Editing a minibinder against an archaeal PRC-barrel protein

A lone arginine supplied the only positively charged side chain in a site otherwise rich in hydrophobic residues. It belonged to the target, a PRC-barrel domain-containing protein from Archaea.

The target sequence was: MNVMAIFARELIGKDVVDSHNETLGKMTDIVFDVQSGSITTIIVTLEGDLNPNMLPWDGEDGKVMIPVDDVSRFSKKIHLNK

The starting minibinder, 76 residues long, was: SQKELVEMLLKMSKEEIKELFKKAAKADPGGVFIVAVKVNGKLKMLAVNPSMTDEQFENIAENFKELLEEYKKENQ

The predicted pose of the binder on its target:
Amino acid sequence: MNVMAIFARELIGKDVVDSHNETLGKMTDIVFDVQSGSITTIIVTLEGDLNPNMLPWDGEDGKVMIPVDDVSRFSKKIHLNK
Amino acid sequence: SQKELVEMLLKMSKEEIKELFKKAAKADPGGVFIVAVKVNGKLKMLAVNPSMTDEQFENIAENFKELLEEYKKENQ
Repeated sequence: MNVMAIFARELIGKDVVDSHNETLGKMTDIVFDVQSGSITTIIVTLEGDLNPNMLPWDGEDGKVMIPVDDVSRFSKKIHLNK
Repeated sequence: SQKELVEMLLKMSKEEIKELFKKAAKADPGGVFIVAVKVNGKLKMLAVNPSMTDEQFENIAENFKELLEEYKKENQ
């Protein structure tokens, strides 16, 4: 699917998986530019023993900020390029 | 088809797309409506909020059309 539409509440709570199909956590928020509407960042709350220091993205308090450019596609899960 | 949908949307004026987005955003009053277009292997996503100003809706409609034009060029 190359053009799609979805409500943000349908994405909140979806599992986020890396390029090796390993679960990082759940998407809990988005960041967007109010002037352009462009979504810039998704916020992922990490699962298990993961912390931001183990991952290539900035983060704190058990969360990482993942640029939307690193998001590959949506399905039942949110898939990353990395 | 996706191509027929894109062609239909590109024929719509910015005002028509703006009104479409306003209606879609109001379908879930507490929610954010997201439109996404995949261009150059990257997912471009726009957030549409029912509380946005008319100017913000206009900017989003314009950005959406620009993304669709890029999609069309890529798939020529």

All structures and binding changes here were computed rather than measured. The binder's first strand paired with the backbone of target Asn2, Met4 and Ile6, and its second with target Gly37 and Ile39. Each round edited the parent sequence, meaning the best binder up to that point.

Round one changed alanine 47 to glycine and glutamate 69 to arginine, and the variant won on predicted affinity against the starting sequence. Binder Gly47 kept the second strand's hydrogen bond to target Gly37 but gave up packing against target Phe32 and Ile39, while binder Val32 now reached that phenylalanine. Binder position 69, in the third helix, had no lasting contact either way. Neither edit could be credited alone, and both were carried forward.

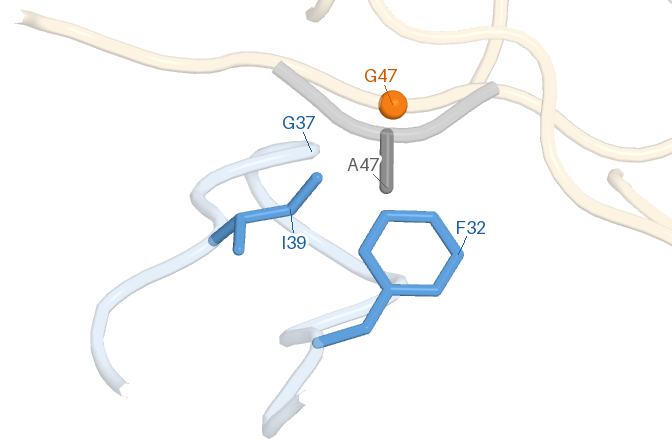
Alanine 47 to glycine beside target Phe32, Gly37 and Ile39, with the old side chain gray, the new orange and the target blue. Throughout, dashed lines are the polar contacts of just the one model drawn; the discussion ignores those that don't recur across predictions.

Round two changed leucine 43 to lysine and leucine 68 to phenylalanine, and the modelled interaction lost a great deal of strength against the parent sequence. Binder Leu43 had rested against target Val68, Val71 and Phe74, and binder Leu68 against target Val3. The variant could not be placed reliably, so a charge in that hydrophobic patch was only a possible cause.

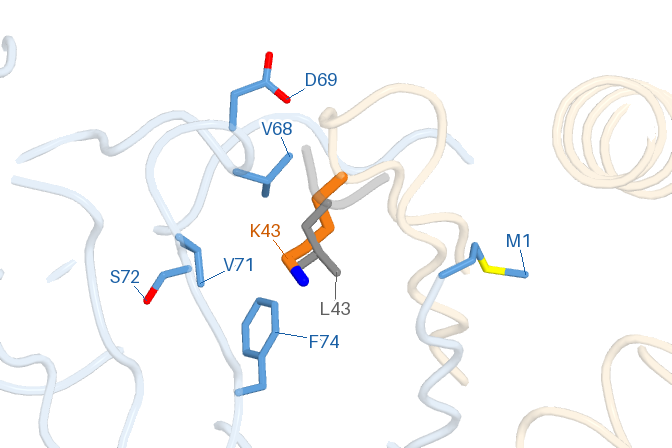
Leucine 43 to lysine near target Val68, Val71 and Phe74.

With valine 37 to alanine and leucine 68 to proline, in round three, the binder was predicted to underperform the parent sequence badly. Both original side chains had touched target Val3. No dependable complex emerged, though proline may have disrupted the binder's third helix.

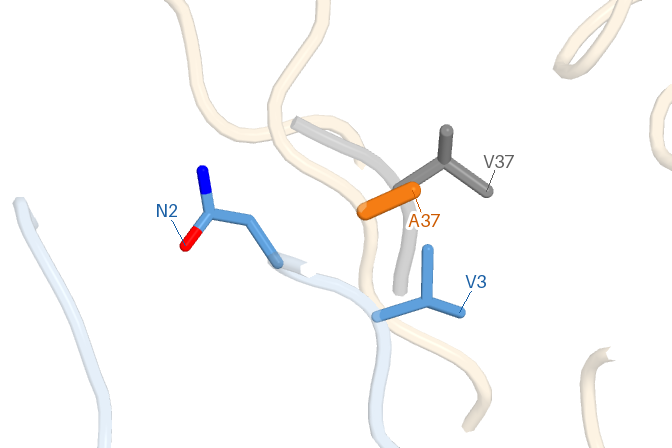
Valine 37 to alanine beside target Asn2 and Val3.

Round four changed glutamine 2 to glutamate, and expected affinity rose above that of the parent sequence. In the binder's first helix, glutamine had leaned on target Val3 and hydrogen-bonded to its backbone. Glutamate extended both kinds of contact to target Asn2, plausibly securing the target's amino-terminal end. The edit was kept.

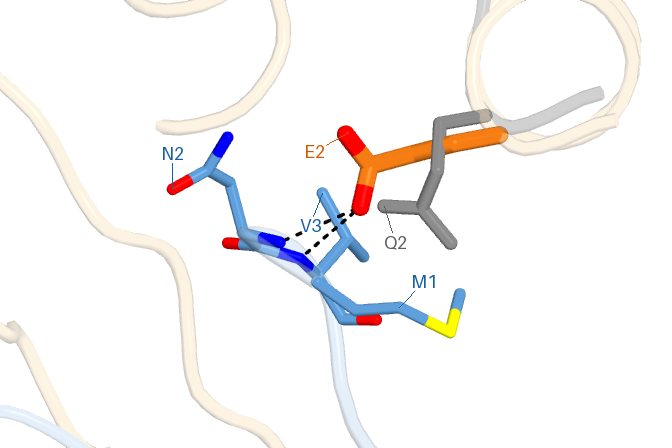
Glutamine 2 to glutamate beside target Met1, Asn2 and Val3.

For isoleucine 34 to valine, in round five, the computed outcome was a loss relative to the parent sequence. Either residue in the binder's first strand bonded to the backbone of target Ile6 and lay against target Ile6, Ala8 and Ile39. The unchanged contacts offered no explanation, but valine, a carbon smaller, may have filled the space less well.

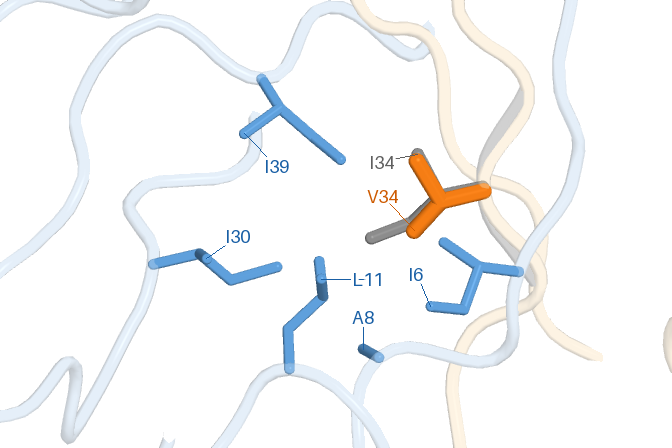
Isoleucine 34 to valine among target Ile6, Ala8, Leu11, Ile30 and Ile39.

Round six changed isoleucine 60 to methionine, which lost to the parent sequence on predicted affinity. From the binder's third helix, isoleucine had covered target Ser36 and Gly37, whereas methionine only grazed the serine. The flexible, unbranched chain perhaps sat less well against this loop.

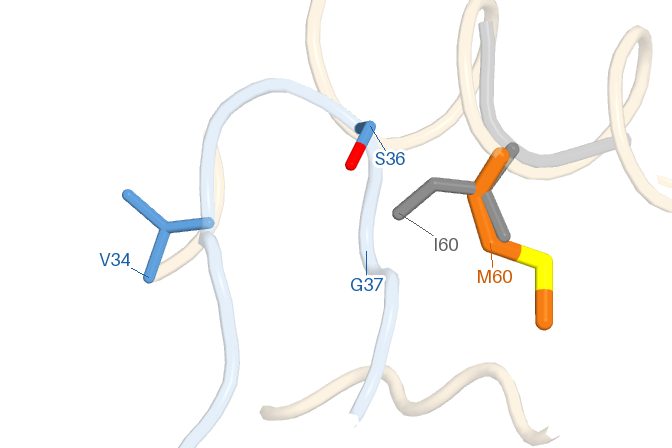
Isoleucine 60 to methionine near target Val34, Ser36 and Gly37.

Round seven changed aspartate 28 to glutamine and asparagine 49 to tryptophan, and the modelled interaction was weaker than that of the parent sequence. Binder loop residue 28 traded its salt bridge with target Arg9 for a hydrogen bond. Binder Trp49 settled onto target Phe32 and Val34, but binder Met52 lost those same partners, so the new packing may merely have replaced the old.

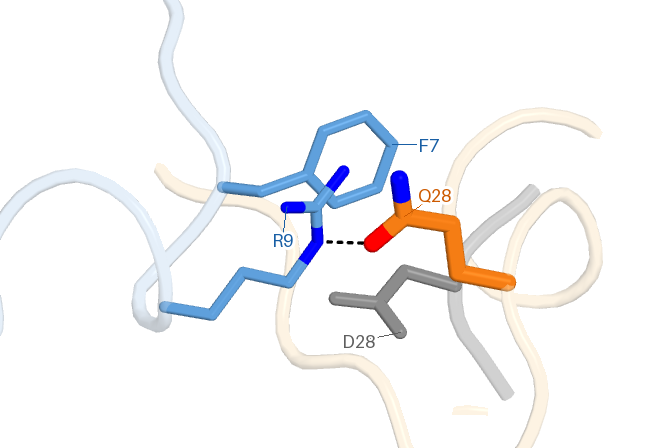
Aspartate 28 to glutamine beside target Phe7 and Arg9.

With isoleucine 34 to leucine, in round eight, the binder was predicted to fall far short of the parent sequence. Leucine retained the contacts with target Ile6, Ala8 and Ile39, although binder Leu68 left target Val3. That hardly explained so large a drop. Together with the valine result, it suggested that both the size and the branching of isoleucine mattered.

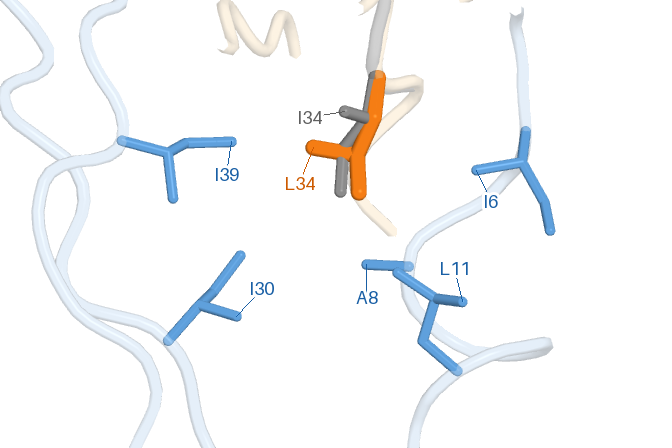
Isoleucine 34 to leucine among target Ile6, Ala8, Leu11, Ile30 and Ile39.

Round nine changed tyrosine 71 to phenylalanine, and expected affinity stayed about level with the parent sequence. Either ring, projecting from the third helix, lay against target Asn2 and Val3, so the hydroxyl seemed dispensable. Binder Glu2 added a hydrogen bond to target Asn2 without evident benefit, and tyrosine stayed.

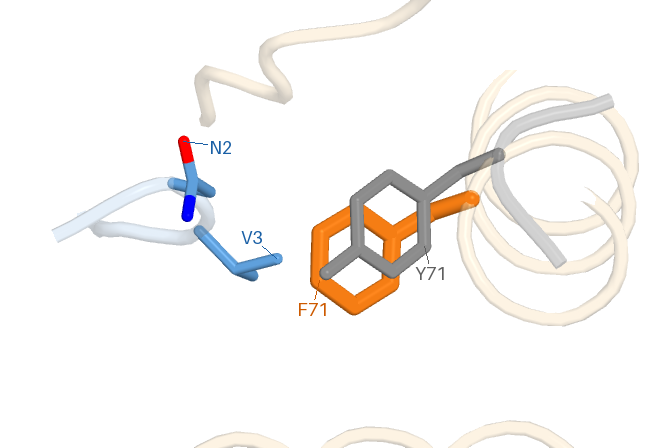
Tyrosine 71 to phenylalanine beside target Asn2 and Val3.

For aspartate 28 to methionine, in round ten, the computed result was a loss against the parent sequence. Methionine still touched target Phe7 and Arg9 but could not form the salt bridge. Made alone, this edit pointed more directly than round seven to the value of a negative charge here.

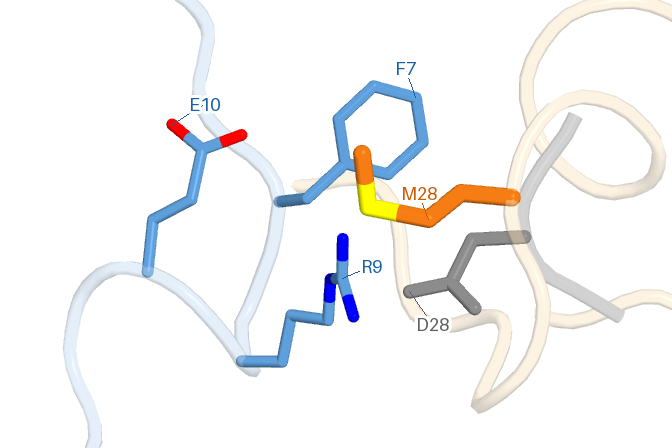
Aspartate 28 to methionine near target Phe7, Arg9 and Glu10.

Round eleven changed lysine 38 to alanine and glycine 47 to methionine, and the variant lost heavily to the parent sequence on predicted affinity. Alanine held the strand pairing with target Asn2 but lacked lysine's hydrogen bond to the backbone of target Ser72. Methionine reached target Ile30, Phe32 and Ile39, while packing elsewhere on target Ala5, Ile6 and Arg9 disappeared. The missing bond, crowding by methionine, or both could have been responsible.

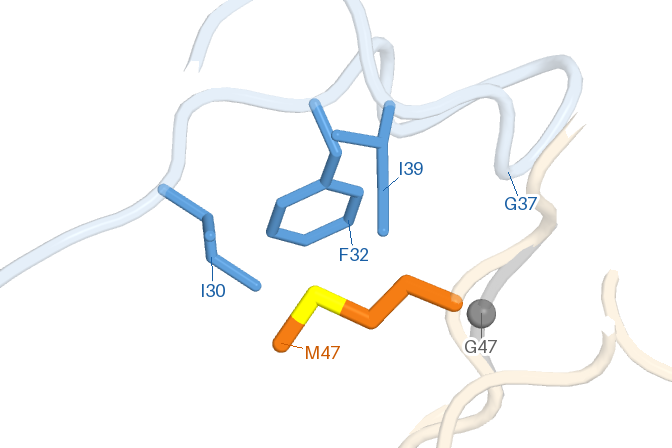
Glycine 47 to methionine among target Ile30, Phe32, Gly37 and Ile39.

With asparagine 49 to threonine and isoleucine 60 to valine, in round twelve, the binder was predicted to outperform the parent sequence. Threonine sat against target Phe32, which asparagine had only brushed, as binder Met52 withdrew from that ring. Valine touched target Ser36 and Gly37 more lightly than isoleucine had, and binder Lys44 gained a salt bridge to target Asp69. The new contacts may have outweighed the looser ones, but the edits' contributions could not be separated. Both were carried forward.

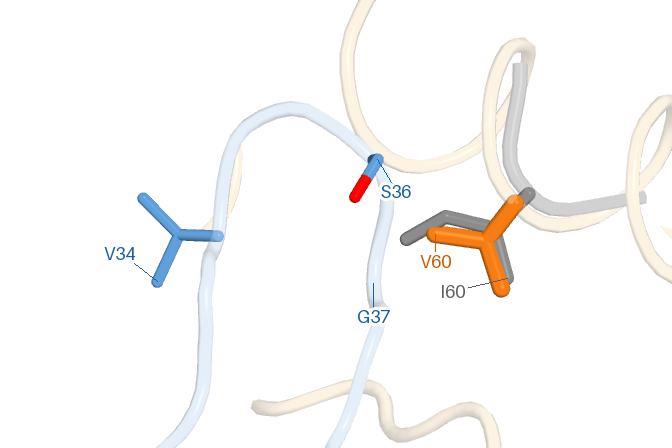
Isoleucine 60 to valine near target Val34, Ser36 and Gly37.

Round thirteen changed phenylalanine 33 to valine, and expected affinity sank below that of the parent sequence. The ring on the binder's first strand had spanned target Ala5 and Phe7. Valine met only the latter and was presumably too short to cover this surface.

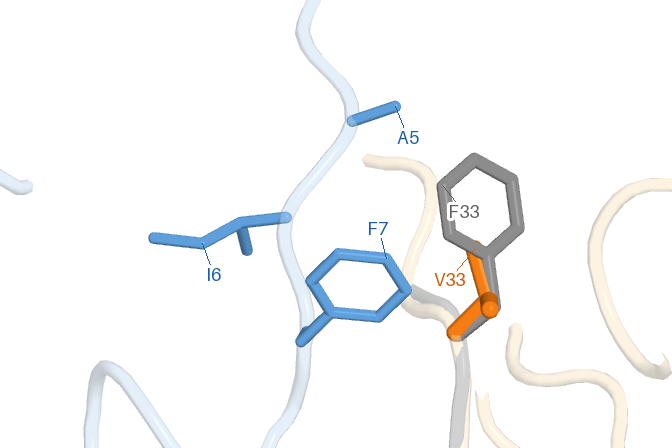
Phenylalanine 33 to valine beside target Ala5, Ile6 and Phe7.

For alanine 27 to glycine with phenylalanine 33 to leucine, in round fourteen, the computed comparison with the parent sequence was a wash. Glycine, in the second helix, nearly lost touch with target Phe7, while leucine contacted target Ile6 and Phe7 in place of Ala5 and Phe7. Leucine may have supplied bulk that valine lacked. Neither edit was kept.

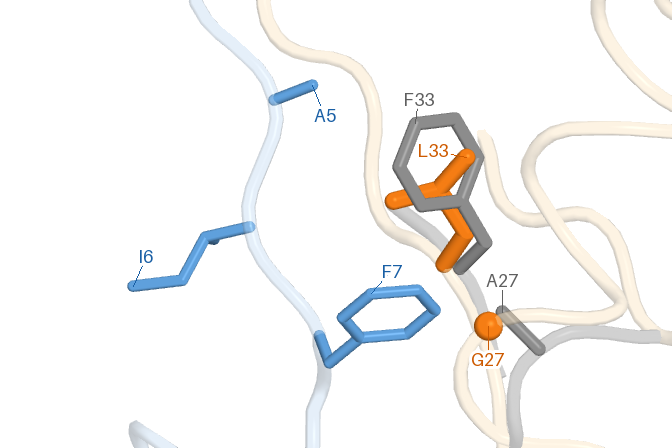
Phenylalanine 33 to leucine and alanine 27 to glycine beside target Ala5, Ile6 and Phe7.

Round fifteen changed isoleucine 34 to valine and lysine 38 to glutamate, and lost to the parent sequence by a wide margin on predicted affinity. Valine again kept its partners, but the bond from binder position 38 to target Ser72 vanished, as glutamate cannot donate to a backbone carbonyl. Binder Thr49 and Leu68 also lost their packing. Valine alone had cost less on an earlier parent, suggesting that removing lysine added to the damage.

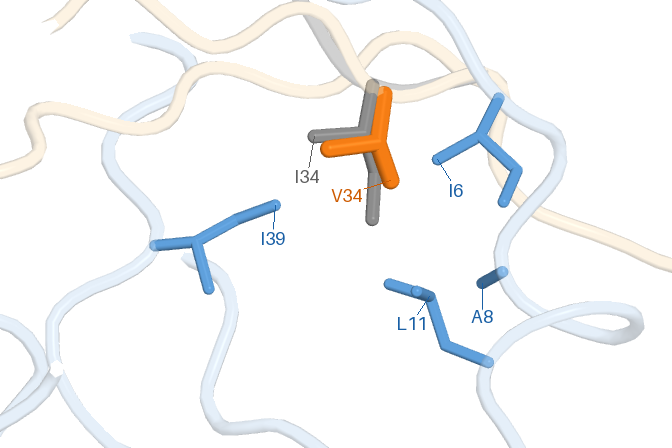
Isoleucine 34 to valine among target Ile6, Ala8, Leu11 and Ile39.

Round sixteen changed aspartate 28 to tryptophan and lysine 38 to tyrosine, and the modelled interaction was far weaker than that of the parent sequence. No trustworthy arrangement was found, leaving the new contacts unknown. Removing the charged partners of target Arg9 and Ser72 together was a plausible cause.

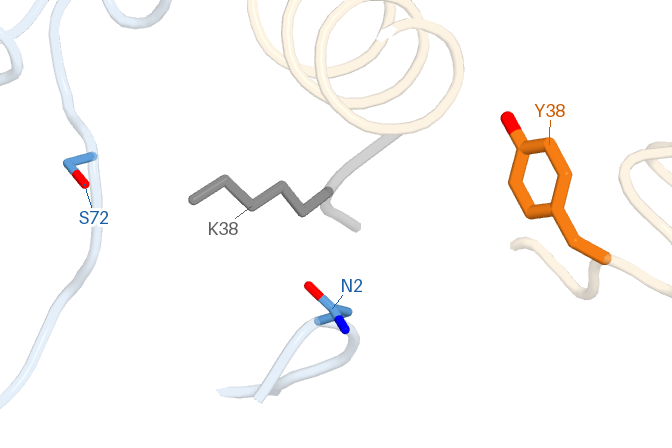
Lysine 38 to tyrosine near target Asn2 and Ser72, with the variant laid onto the earlier design's pose.

The best design overall came from round twelve and was predicted to bind far better than the start, with a confidently modelled interface. It carried glutamine 2 to glutamate, alanine 47 to glycine, asparagine 49 to threonine, isoleucine 60 to valine and glutamate 69 to arginine.

Its sequence was: SEKELVEMLLKMSKEEIKELFKKAAKADPGGVFIVAVKVNGKLKMLGVTPSMTDEQFENVAENFKELLREYKKENQ

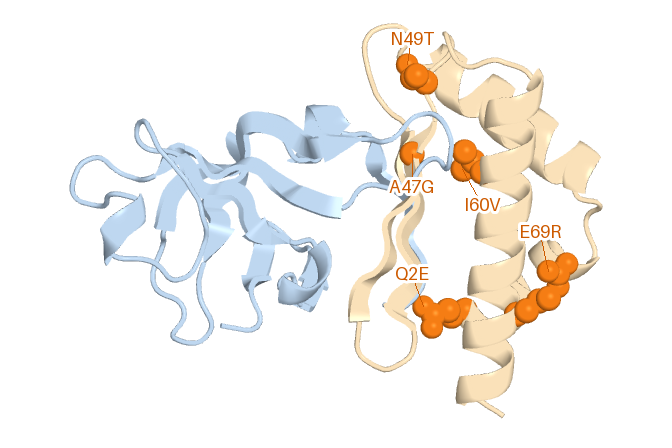
The final complex, with the target pale blue, the binder pale orange and side chains that differ from the start as orange spheres.

The predictions favored a binder that paired its strands with the target's backbone and backed them with well-fitted hydrophobic side chains: isoleucine at 34, phenylalanine or possibly leucine at 33, and Leu43 and Met45 against the patch around target Phe74. Around this core they favored binder Asp28 facing target Arg9, binder Lys38 reaching target Ser72, and binder Glu2 at the target's amino terminus. Compact residues at binder positions 47, 49 and 60 did well, though only in paired edits, and either tyrosine or phenylalanine served at 71.

They disfavored neutralizing binder position 28, reshaping 34, shrinking 33 to valine or putting methionine at 60. On the less direct evidence of paired edits, they also argued against replacing binder Lys38, charging position 43, enlarging 47 or placing proline in the third helix.